The target is the PAS domain S-box protein from Shouchella clausii, and the sequence used may be a single domain of it.

Target sequence: MYRIDLHGNIVDLNDKFMQVTGYKQEDALGKSILTYVQPDDHERLRWKLEQVKLTRRAHQCNQVRINHRYGDRVIVNCASVPIIIDNELVGITGYATNITKY

Starting antibody Fv, VH and VL, each numbered sequentially as shown: VH: QVQLQQSGAELVRPGASVTLSCKASGYSFTNLELHWVKQTPVHGLEWIGTIFLSSGTTAYNQKFKGKAILTAGKSSSTAYMELRSLTSEDSAVYYCTGQRADESYWGQGTLVTVSA VL: DVVMTQTPLSLPVSLGDQASISCRSSQSLLDDDGDEDLHWYLQKPGQSPNLLIYKASNRASGVPDRFSGSGSGTDFTLKISRVEAEDLGVYFCSQLLYPRWTFGGGTKLEIK

Folding the sequences together gives this model.
């Protein structure tokens, strides 16, 4: 699980996300979520995150390759959901499901 | 409702540059992604690039990389496209456009004519 | 880039006829959300393009129900059940599978 602001910067993570990437929550807070995604997947993920903001609906981005702290091969499916408070979009929350062995 | 008003027609000389504008109204400018599209009789509709107004980042069609430069003025709610080193192949109608779910928003188009 | 191929290039009709336009893509347009990322636009004479059908089969706001879209994968069809004068113009299919937007060559719907 991750939570990002409207600029794509990390505002909260749970331990499962850190287990997937090898990075600690305190090291990741305030950084762009794209920091932890391999460059070839940046444009595709950014596009989907923009679609969450524009449509105010959940969107999925599959087979996203992670910049693992130790270089491990990690591939996830991301599902991102808008956070709406009082009819105002305030951020995005989502899950990364590890699909590396599939 | 979202309205996109484009700058007027341009008559320019080969080798010059031109900057086209696209002013958005009726919506928060920072919540739009804007695309630029070229239309000619020969090539039809061609995507030039996209600017994501929330982050200011851009994505370009490789064909137009170096030809087109996309920017935006947040305070003026205006997107800009600079076309550089103009040739006759750049003569076209240029659209700015955005889409949300089941709606699309298109500017009225700007005719650029490159003539010696 | 994803190549979009439309047929026919010109479609002469009489008012009240059915019309059918084909669009084929060089690769599958199924996106990660399970949607077909194929869209249809109509450009009436002297106007900007306007969205007609999104995600293969959904009518955009204000589009009459005589327009329908179908298809999946690489093969898509736009149908007009009874052509009216206001339907004349050039129809484009397009795909917007992350930001590599490409368009078909267009189909001109015109009176015989």
């Amino acid at each position: 699980m991750y939570r990002i602001d409207l600029h794509g910067n990390i505002v909260d993570l749970n331990d499962k996300f850190m287990q997937v990437t090898g990075y600690k929550q305190e090291d990741a807070l305030g950084k762009s979520i794209l920091t932890y995604v391999q460059p070839d997947d940046h444009e595709r993920l950014r596009w989907k995150l923009e679609q969450v903001k524009l449509t105010r609906r959940a969107h999925q981005c599959n087979q996203v390759r992670i910049n693992h702290r130790y270089g491990d091969r990690v591939i996830v499916n991301c599902a991102s959901v808008p956070i709406i408070i009082d009819n105002e979009l305030v951020g995005i929350t989502g899950y990364a499901t590890n699909i590396t062995k599939y | 409702q979202v309205q996109l008003q484009q700058s007027g027609a341009e008559l320019v000389r080969p080798g010059a540059s031109v900057t086209l504008s696209c002013k958005a109204s009726g919506y928060s400018f920072t919540n739009l992604e804007l695309h630029w599209v070229k239309q000619t009789p020969v090539h039809g509709l061609e995507w030039i690039g996209t600017i994501f107004l929330s982050s200011g980042t851009t994505a370009y069609n490789q064909k137009f990389k170096g030809k087109a430069i996309l920017t935006a003025g947040k305070s003026s709610s205006t997107a800009y496209m600079e076309l550089r080193s103009l040739t006759s192949e750049d003569s076209a109608v240029y659209y700015c456009t955005g889409q949300r779910a089941d709606e699309s928003y298109w500017g009225q188009g700007t005719l650029v004519t490159v003539s010696a | 880039d994803v190549v979009m191929t439309q047929t026919p290039l010109s479609l002469p009709v009489s008012l009240g006829d059915q019309a059918s336009i084909s669009c084929r893509s060089s690769q599958s347009l199924l996106d990660d959300d399970g949607d077909e990322d194929l869209h249809w636009y109509l450009q009436k004479p002297g106007q900007s393009p306007n969205l007609l059908i999104y995600k293969a089969s959904n009518r955009a706001s204000g589009v009459p129900d005589r327009f329908s879209g179908s298809g999946s994968g690489t093969d898509f069809t736009l149908k007009i059940s009874r052509v009216e004068a206001e339907d004349l113009g050039v129809y484009f299919c397009s795909q917007l599978l992350y930001p590599r937007w490409t368009f078909g060559g267009g189909t001109k719907l015109e009176i015989k």

Every structure and every binding outcome below was computed; nothing here was measured.

What D32N + Y98K, both in VL, produced in round 1, where the target is concerned, was much weaker predicted binding. The template here was the starting design, and it stayed. D32, in CDR-L1, had made a salt bridge with the target's R44, packed against Q60, C61 and N62, and hydrogen-bonded to the backbone of N62. Y98, in CDR-L3, had packed on R44 and W47. The model could not place either replacement reliably. N32 gives up the negative charge and K98 brings a positive one close to R44, so both may have hurt, but the pair can't be split.

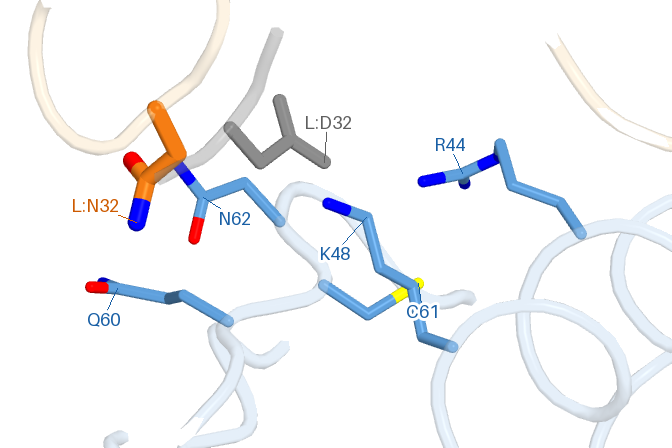
VL D32N laid onto the earlier design's pose, near target R44, K48, Q60, C61 and N62, with the old side chain gray, the new one orange and the target's residues blue. These views use one predicted model apiece and draw its polar contacts as dashes; only those that persist from model to model count as bonds in the text.

The way I see it, VL P99Q in round 2 was a loss for predicted binding, a plain one, and the template stayed. P99 sits in CDR-L3, where it had packed on the target's E43 and W47. The model had no trustworthy placement for Q99. A likely reason is that a polar side chain replaced a compact nonpolar one beside the large aromatic surface of W47.

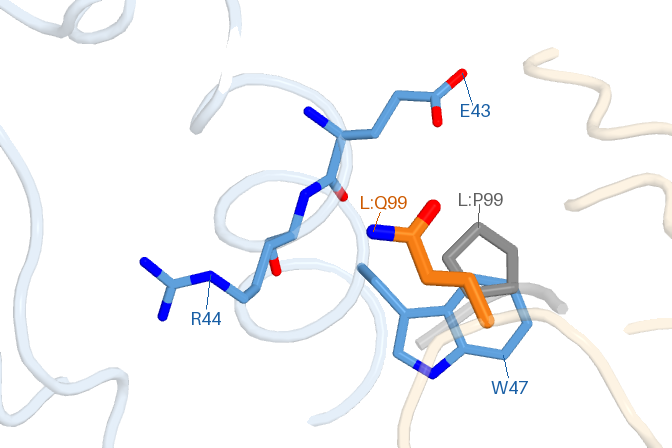
VL P99Q, with target E43, R44 and W47.

Now, when it came to VH Q99I + D102E in round 3, predicted binding to the target got better, and the double variant became the template. Both positions are in CDR-H3, and neither original residue had held a steady contact with the target. I99 only grazed the target's L54, while E102 formed a salt bridge with R57. The longer acid reaching a positive partner is the likelier source of the gain, though the two swaps were never tested apart.

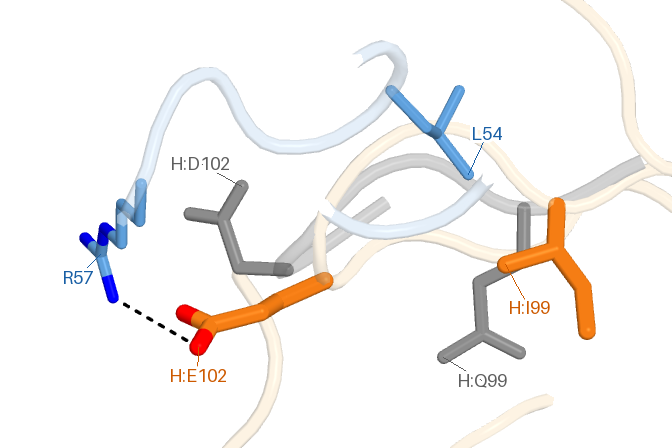
VH D102E and Q99I, with target L54 and R57.

Given VH R100Y + VL L96G in round 4, the model expected binding that was about unaltered, so the template stayed. R100, in CDR-H3, had packed on the target's L54, and L96, in CDR-L3, had packed on W47. Neither Y100 nor G96 kept a steady contact, and VH E33 also stopped packing on W47. Losing all that at little predicted cost suggests these contacts carried little weight, unless one swap masked the other.

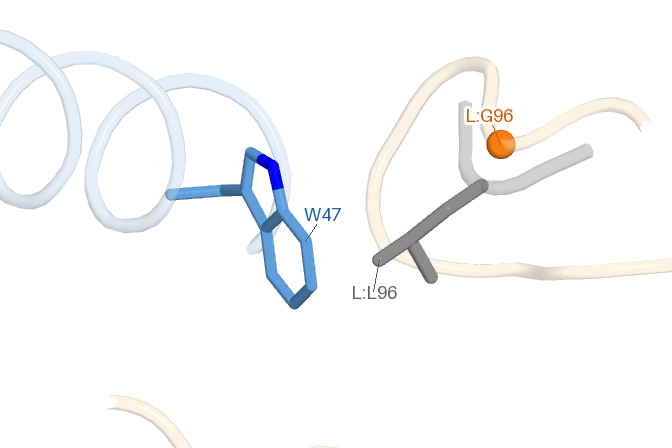
VL L96G, with target W47.

What VH T57F + VL P99Y produced in round 5, where the target is concerned, was predicted binding much like the template's, which stayed. T57, in CDR-H2, had packed on the target's R46; F57 covered R46 and W47. In CDR-L3, P99 had packed on E43 and W47, and Y99 moved to R44 and W47. VH A59 gained packing on W47, but VH E33 lost its own there and VL Y98 lost R44. The gains and losses may simply have cancelled.

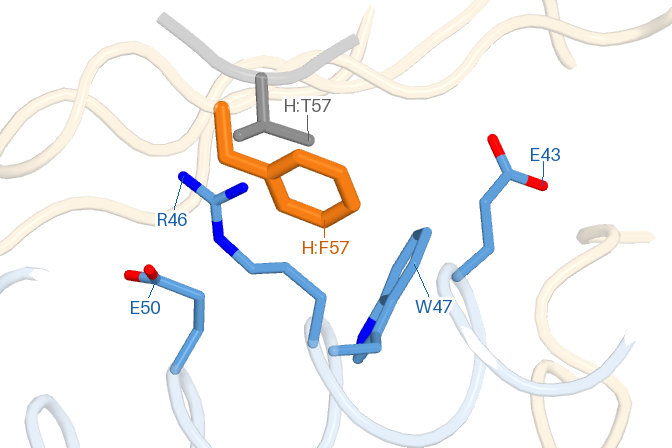
VH T57F, with target E43, R46, W47 and E50.

The way I see it, VL D33G in round 6 was a large loss for predicted binding, and the template stayed. D33, in CDR-L1, had formed a salt bridge with the target's K48, hydrogen-bonded to H59 and to the backbone of Q60, and packed on H59. Glycine has no side chain to do any of this, and the model gave no dependable pose for it. As the only swap in the round, it points to D33 itself as important.

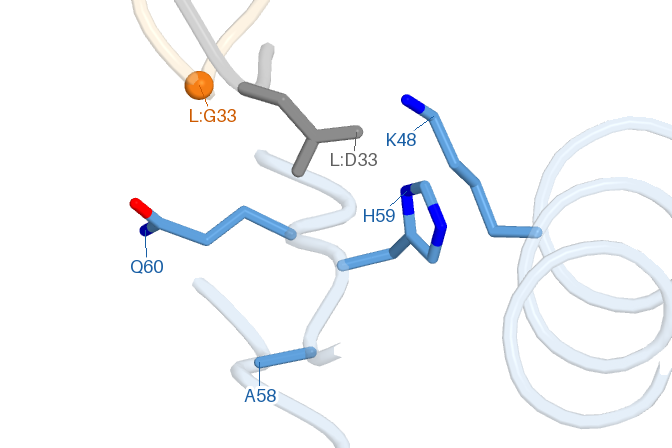
VL D33G laid onto the earlier design's pose, near target K48, A58, H59 and Q60.

Now, when it came to VH T57D + VL D32N in round 7, predicted binding to the target got far worse, and the template stayed. T57 had packed on the target's R46, and D32 had its salt bridge with R44 as well as its contacts along Q60, C61 and N62. Neither new residue could be placed with confidence. D32N was also present in round 1's large predicted loss, which makes the missing charge a reasonable suspect, but it had a partner both times.

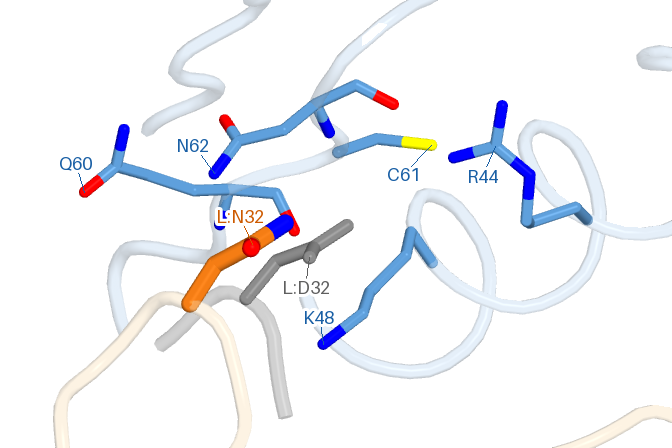
VL D32N laid onto the earlier design's pose, near target R44, K48, Q60, C61 and N62.

Given VH F52R in round 8, the model expected binding that was greatly diminished, and the template stayed. F52, in CDR-H2, had packed on the target's W47 and E50. Arginine's charge is opposite to that of E50, yet this didn't rescue the design, and its pose was unreliable. The probable lesson is that a nonpolar side chain against W47 was worth more here than a possible charge pairing.

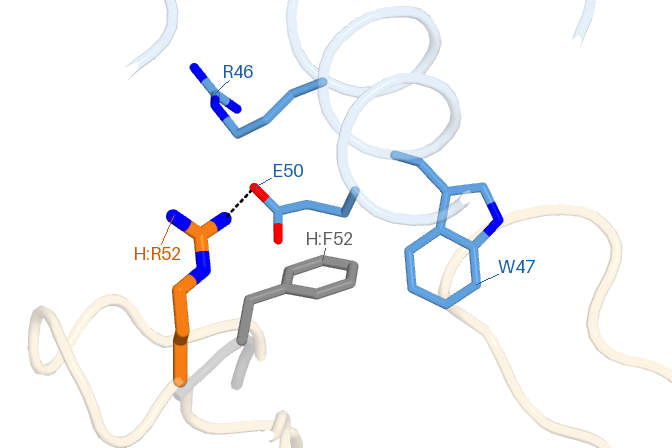
VH F52R, with target R46, W47 and E50.

What VH T50S + VL D32E produced in round 9, where the target is concerned, was far weaker predicted binding, and the template stayed. T50, in CDR-H2, had packed on the target's W47, and D32 had bridged to R44 and lain along Q60, C61 and N62. The model settled on no clear pose for either replacement. Glutamate keeps the negative charge but is longer, so charge alone may not satisfy position 32. Serine is also smaller than threonine, and the blame can't be divided.

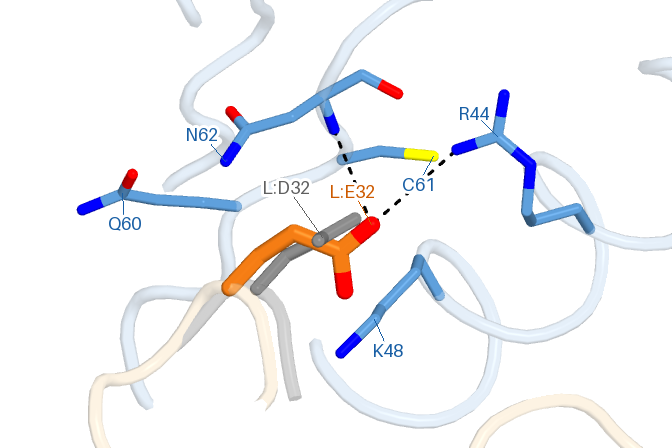
VL D32E, with target R44, K48, Q60, C61 and N62.

The way I see it, VH A101Y in round 10 was close to a non-event for predicted binding, and the template stayed. A101, in CDR-H3, had made only slight contact with the target's L54 and T55. Y101 packed on T55, a larger side chain finding a little more to touch. That extra contact evidently added nothing the model valued.

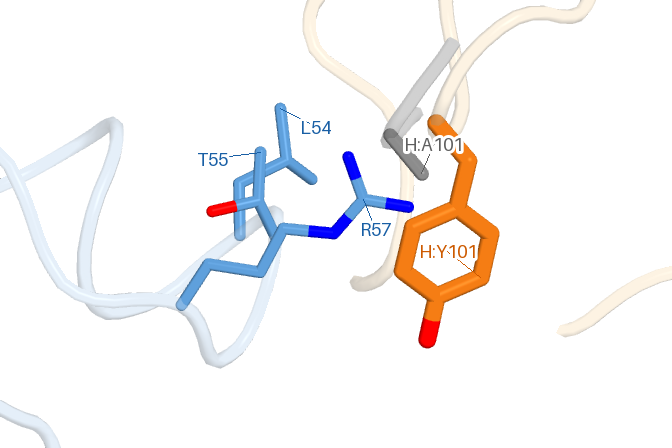
VH A101Y, with target L54, T55 and R57.

Now, when it came to VH F52I + A101M in round 11, predicted binding to the target stayed about where it was, and so did the template. I52 still packed on the target's W47 and E50, as F52 had. M101 made only faint contact with R57 in place of A101's light touch on L54 and T55. Around them, VH A59 gained packing on W47 while VH E33 and VL L96 lost theirs. Position 52 may need nonpolar bulk more than an aromatic ring, though A101M came along too.

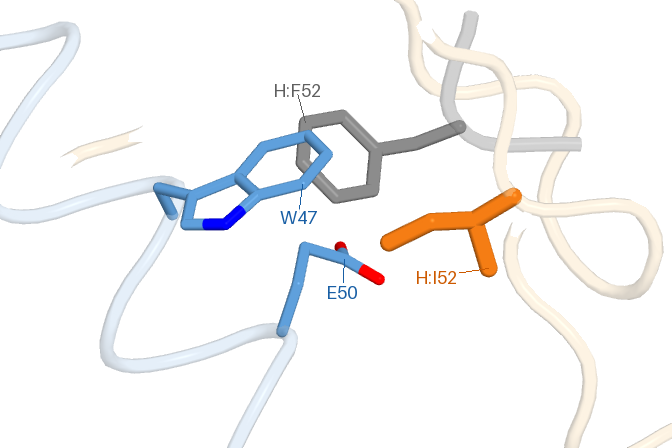
VH F52I, with target W47 and E50.

Given VH T57F in round 12, the model expected binding that was improved, and this single swap became the template. T57 had packed only on the target's R46; F57 spread over E43, R46, W47 and E50. VH A59 gained packing on W47, VL Y98 gained a hydrogen bond to the backbone of R44, and VH E33 lost its packing on W47. The larger aromatic surface probably helped. Since the same swap came out level beside P99Y in round 5, P99Y may have offset the benefit there.

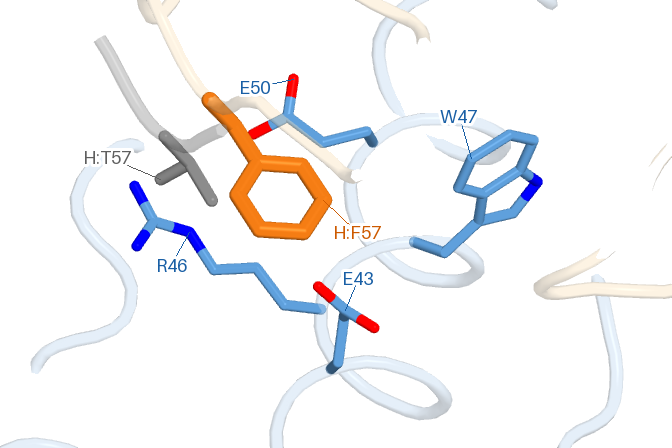
VH T57F, with target E43, R46, W47 and E50.

What VH F52Y + S55K produced in round 13, where the target is concerned, was much weaker predicted binding, and the template stayed. Both residues are in CDR-H2: F52 had packed on the target's W47 and E50, and S55 had hydrogen-bonded to E50. Neither replacement had a credible pose. Tyrosine adds a polar group to a nonpolar contact, and lysine is far bulkier than serine, so either could be at fault. Lysine's charge, opposite to that of E50, was no remedy.

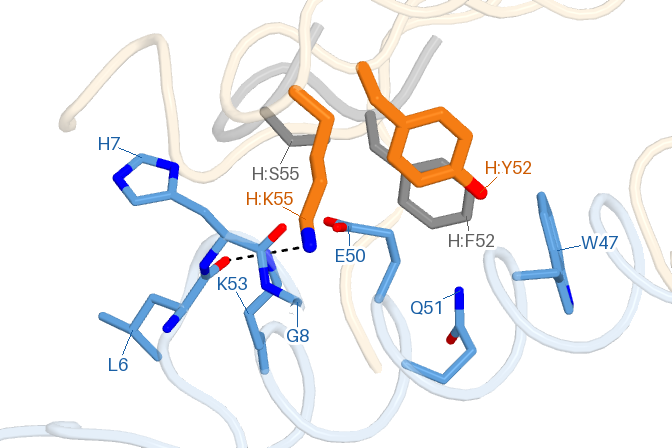
VH F52Y and S55K, with target L6, H7, G8, W47, E50, Q51 and K53.

The way I see it, VH S55Y + VL Y98H in round 14 was a loss for predicted binding, and the template stayed. S55 had hydrogen-bonded to the target's E50; Y55 packed on L6 and K53 instead. Y98 had hydrogen-bonded to E43 and to the backbone of R44 while packing on E43, R44 and W47. H98 kept only W47, through packing and a hydrogen bond. The smaller ring covering less of the target is a plausible cause, but S55Y may share it.

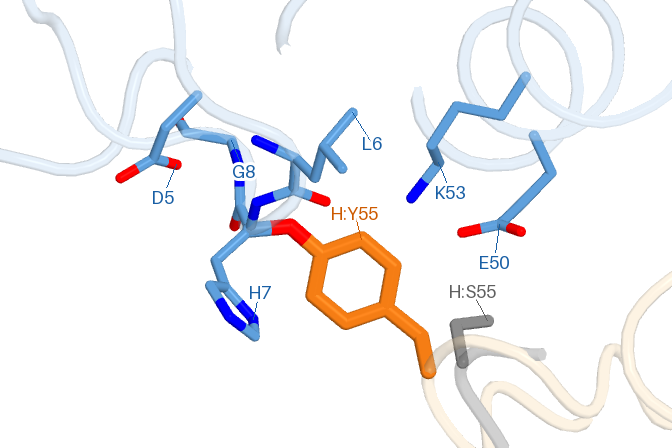
VH S55Y, with target D5, L6, H7, G8, E50 and K53.

Now, when it came to VH F29L + L53P in round 15, predicted binding to the target got better, and the pair became part of the template. F29 is in CDR-H1 and L53 in CDR-H2, and neither had a steady target contact before or after. What changed was their neighbor: VH F52 added packing on the target's Q51 and L54. Proline stiffens a backbone, so L53P may have helped F52 indirectly, but the contacts don't settle it.

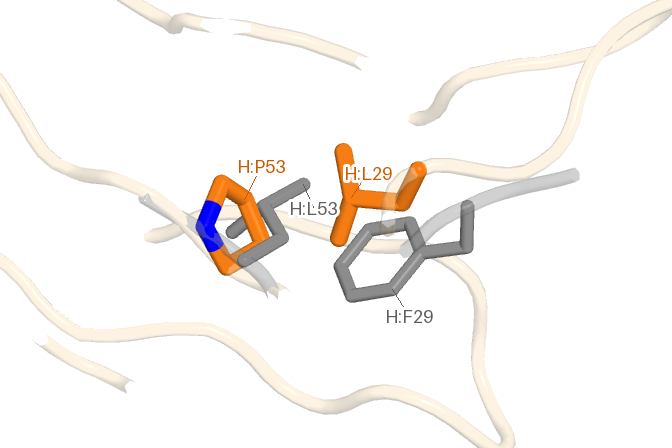
VH F29L and L53P, with no target residue close enough to be drawn.

Given VL P99Q in round 16, the model expected binding that was about unaltered, and the template stayed. In this template P99 only brushed the target's E43, whereas Q99 packed on R44 and W47. Against that, VH H35 lost its packing on W47 and VL Y98 lost R44. The same swap had been a predicted loss in round 2, when P99 packed more fully; with less to give up, the cost may have shrunk.

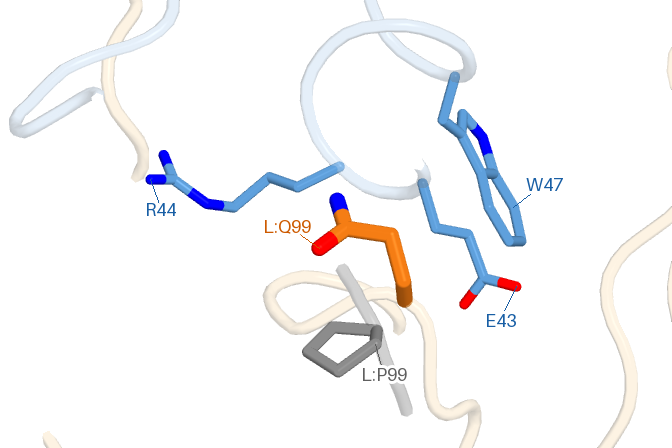
VL P99Q, with target E43, R44 and W47.

The best design overall was therefore the round 15 template, carrying F29L, L53P, T57F, Q99I and D102E, all in VH. It was predicted to bind far better than the start, with moderate confidence in its modelled interface.

Final design, VH and VL: VH: QVQLQQSGAELVRPGASVTLSCKASGYSLTNLELHWVKQTPVHGLEWIGTIFPSSGFTAYNQKFKGKAILTAGKSSSTAYMELRSLTSEDSAVYYCTGIRAEESYWGQGTLVTVSA VL: DVVMTQTPLSLPVSLGDQASISCRSSQSLLDDDGDEDLHWYLQKPGQSPNLLIYKASNRASGVPDRFSGSGSGTDFTLKISRVEAEDLGVYFCSQLLYPRWTFGGGTKLEIK

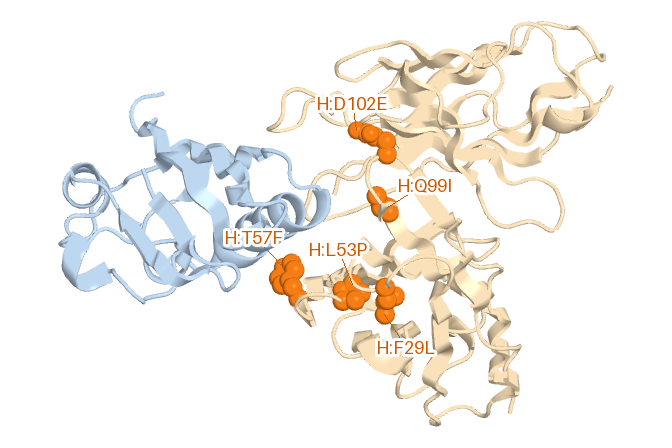
The whole final complex, with the target pale blue, the binder pale orange and the side chains that differ from the start shown as orange spheres.

The predictions favor a binder that covers the target's W47 with nonpolar and aromatic side chains and meets its polar rim with short acids. In VH, position 52 wants nonpolar bulk: phenylalanine served best, isoleucine held level alongside A101M, and arginine failed alone. Position 57 favors phenylalanine over threonine. Position 55 seems to want a small polar residue near E50, though lysine and tyrosine were each tried only with a partner. Positive charge aimed at E50 is no shortcut.

In VL, D33 is the clearest acid to keep, facing K48 and H59. D32 looks just as particular, since both asparagine and glutamate accompanied large predicted losses, but never alone. Y98 is best left as tyrosine, with the same caution about lysine and histidine. P99 is worth keeping too, although its importance varied with the template.

VH 100 and 101 and VL 96 appear more forgiving. The CDR-H3 pair I99 and E102 helped together, but the E102 bridge to R57 is not among the final design's listed contacts, so its role remains unsure. F29L + L53P is a reminder that swaps with no target contact of their own can still improve a prediction.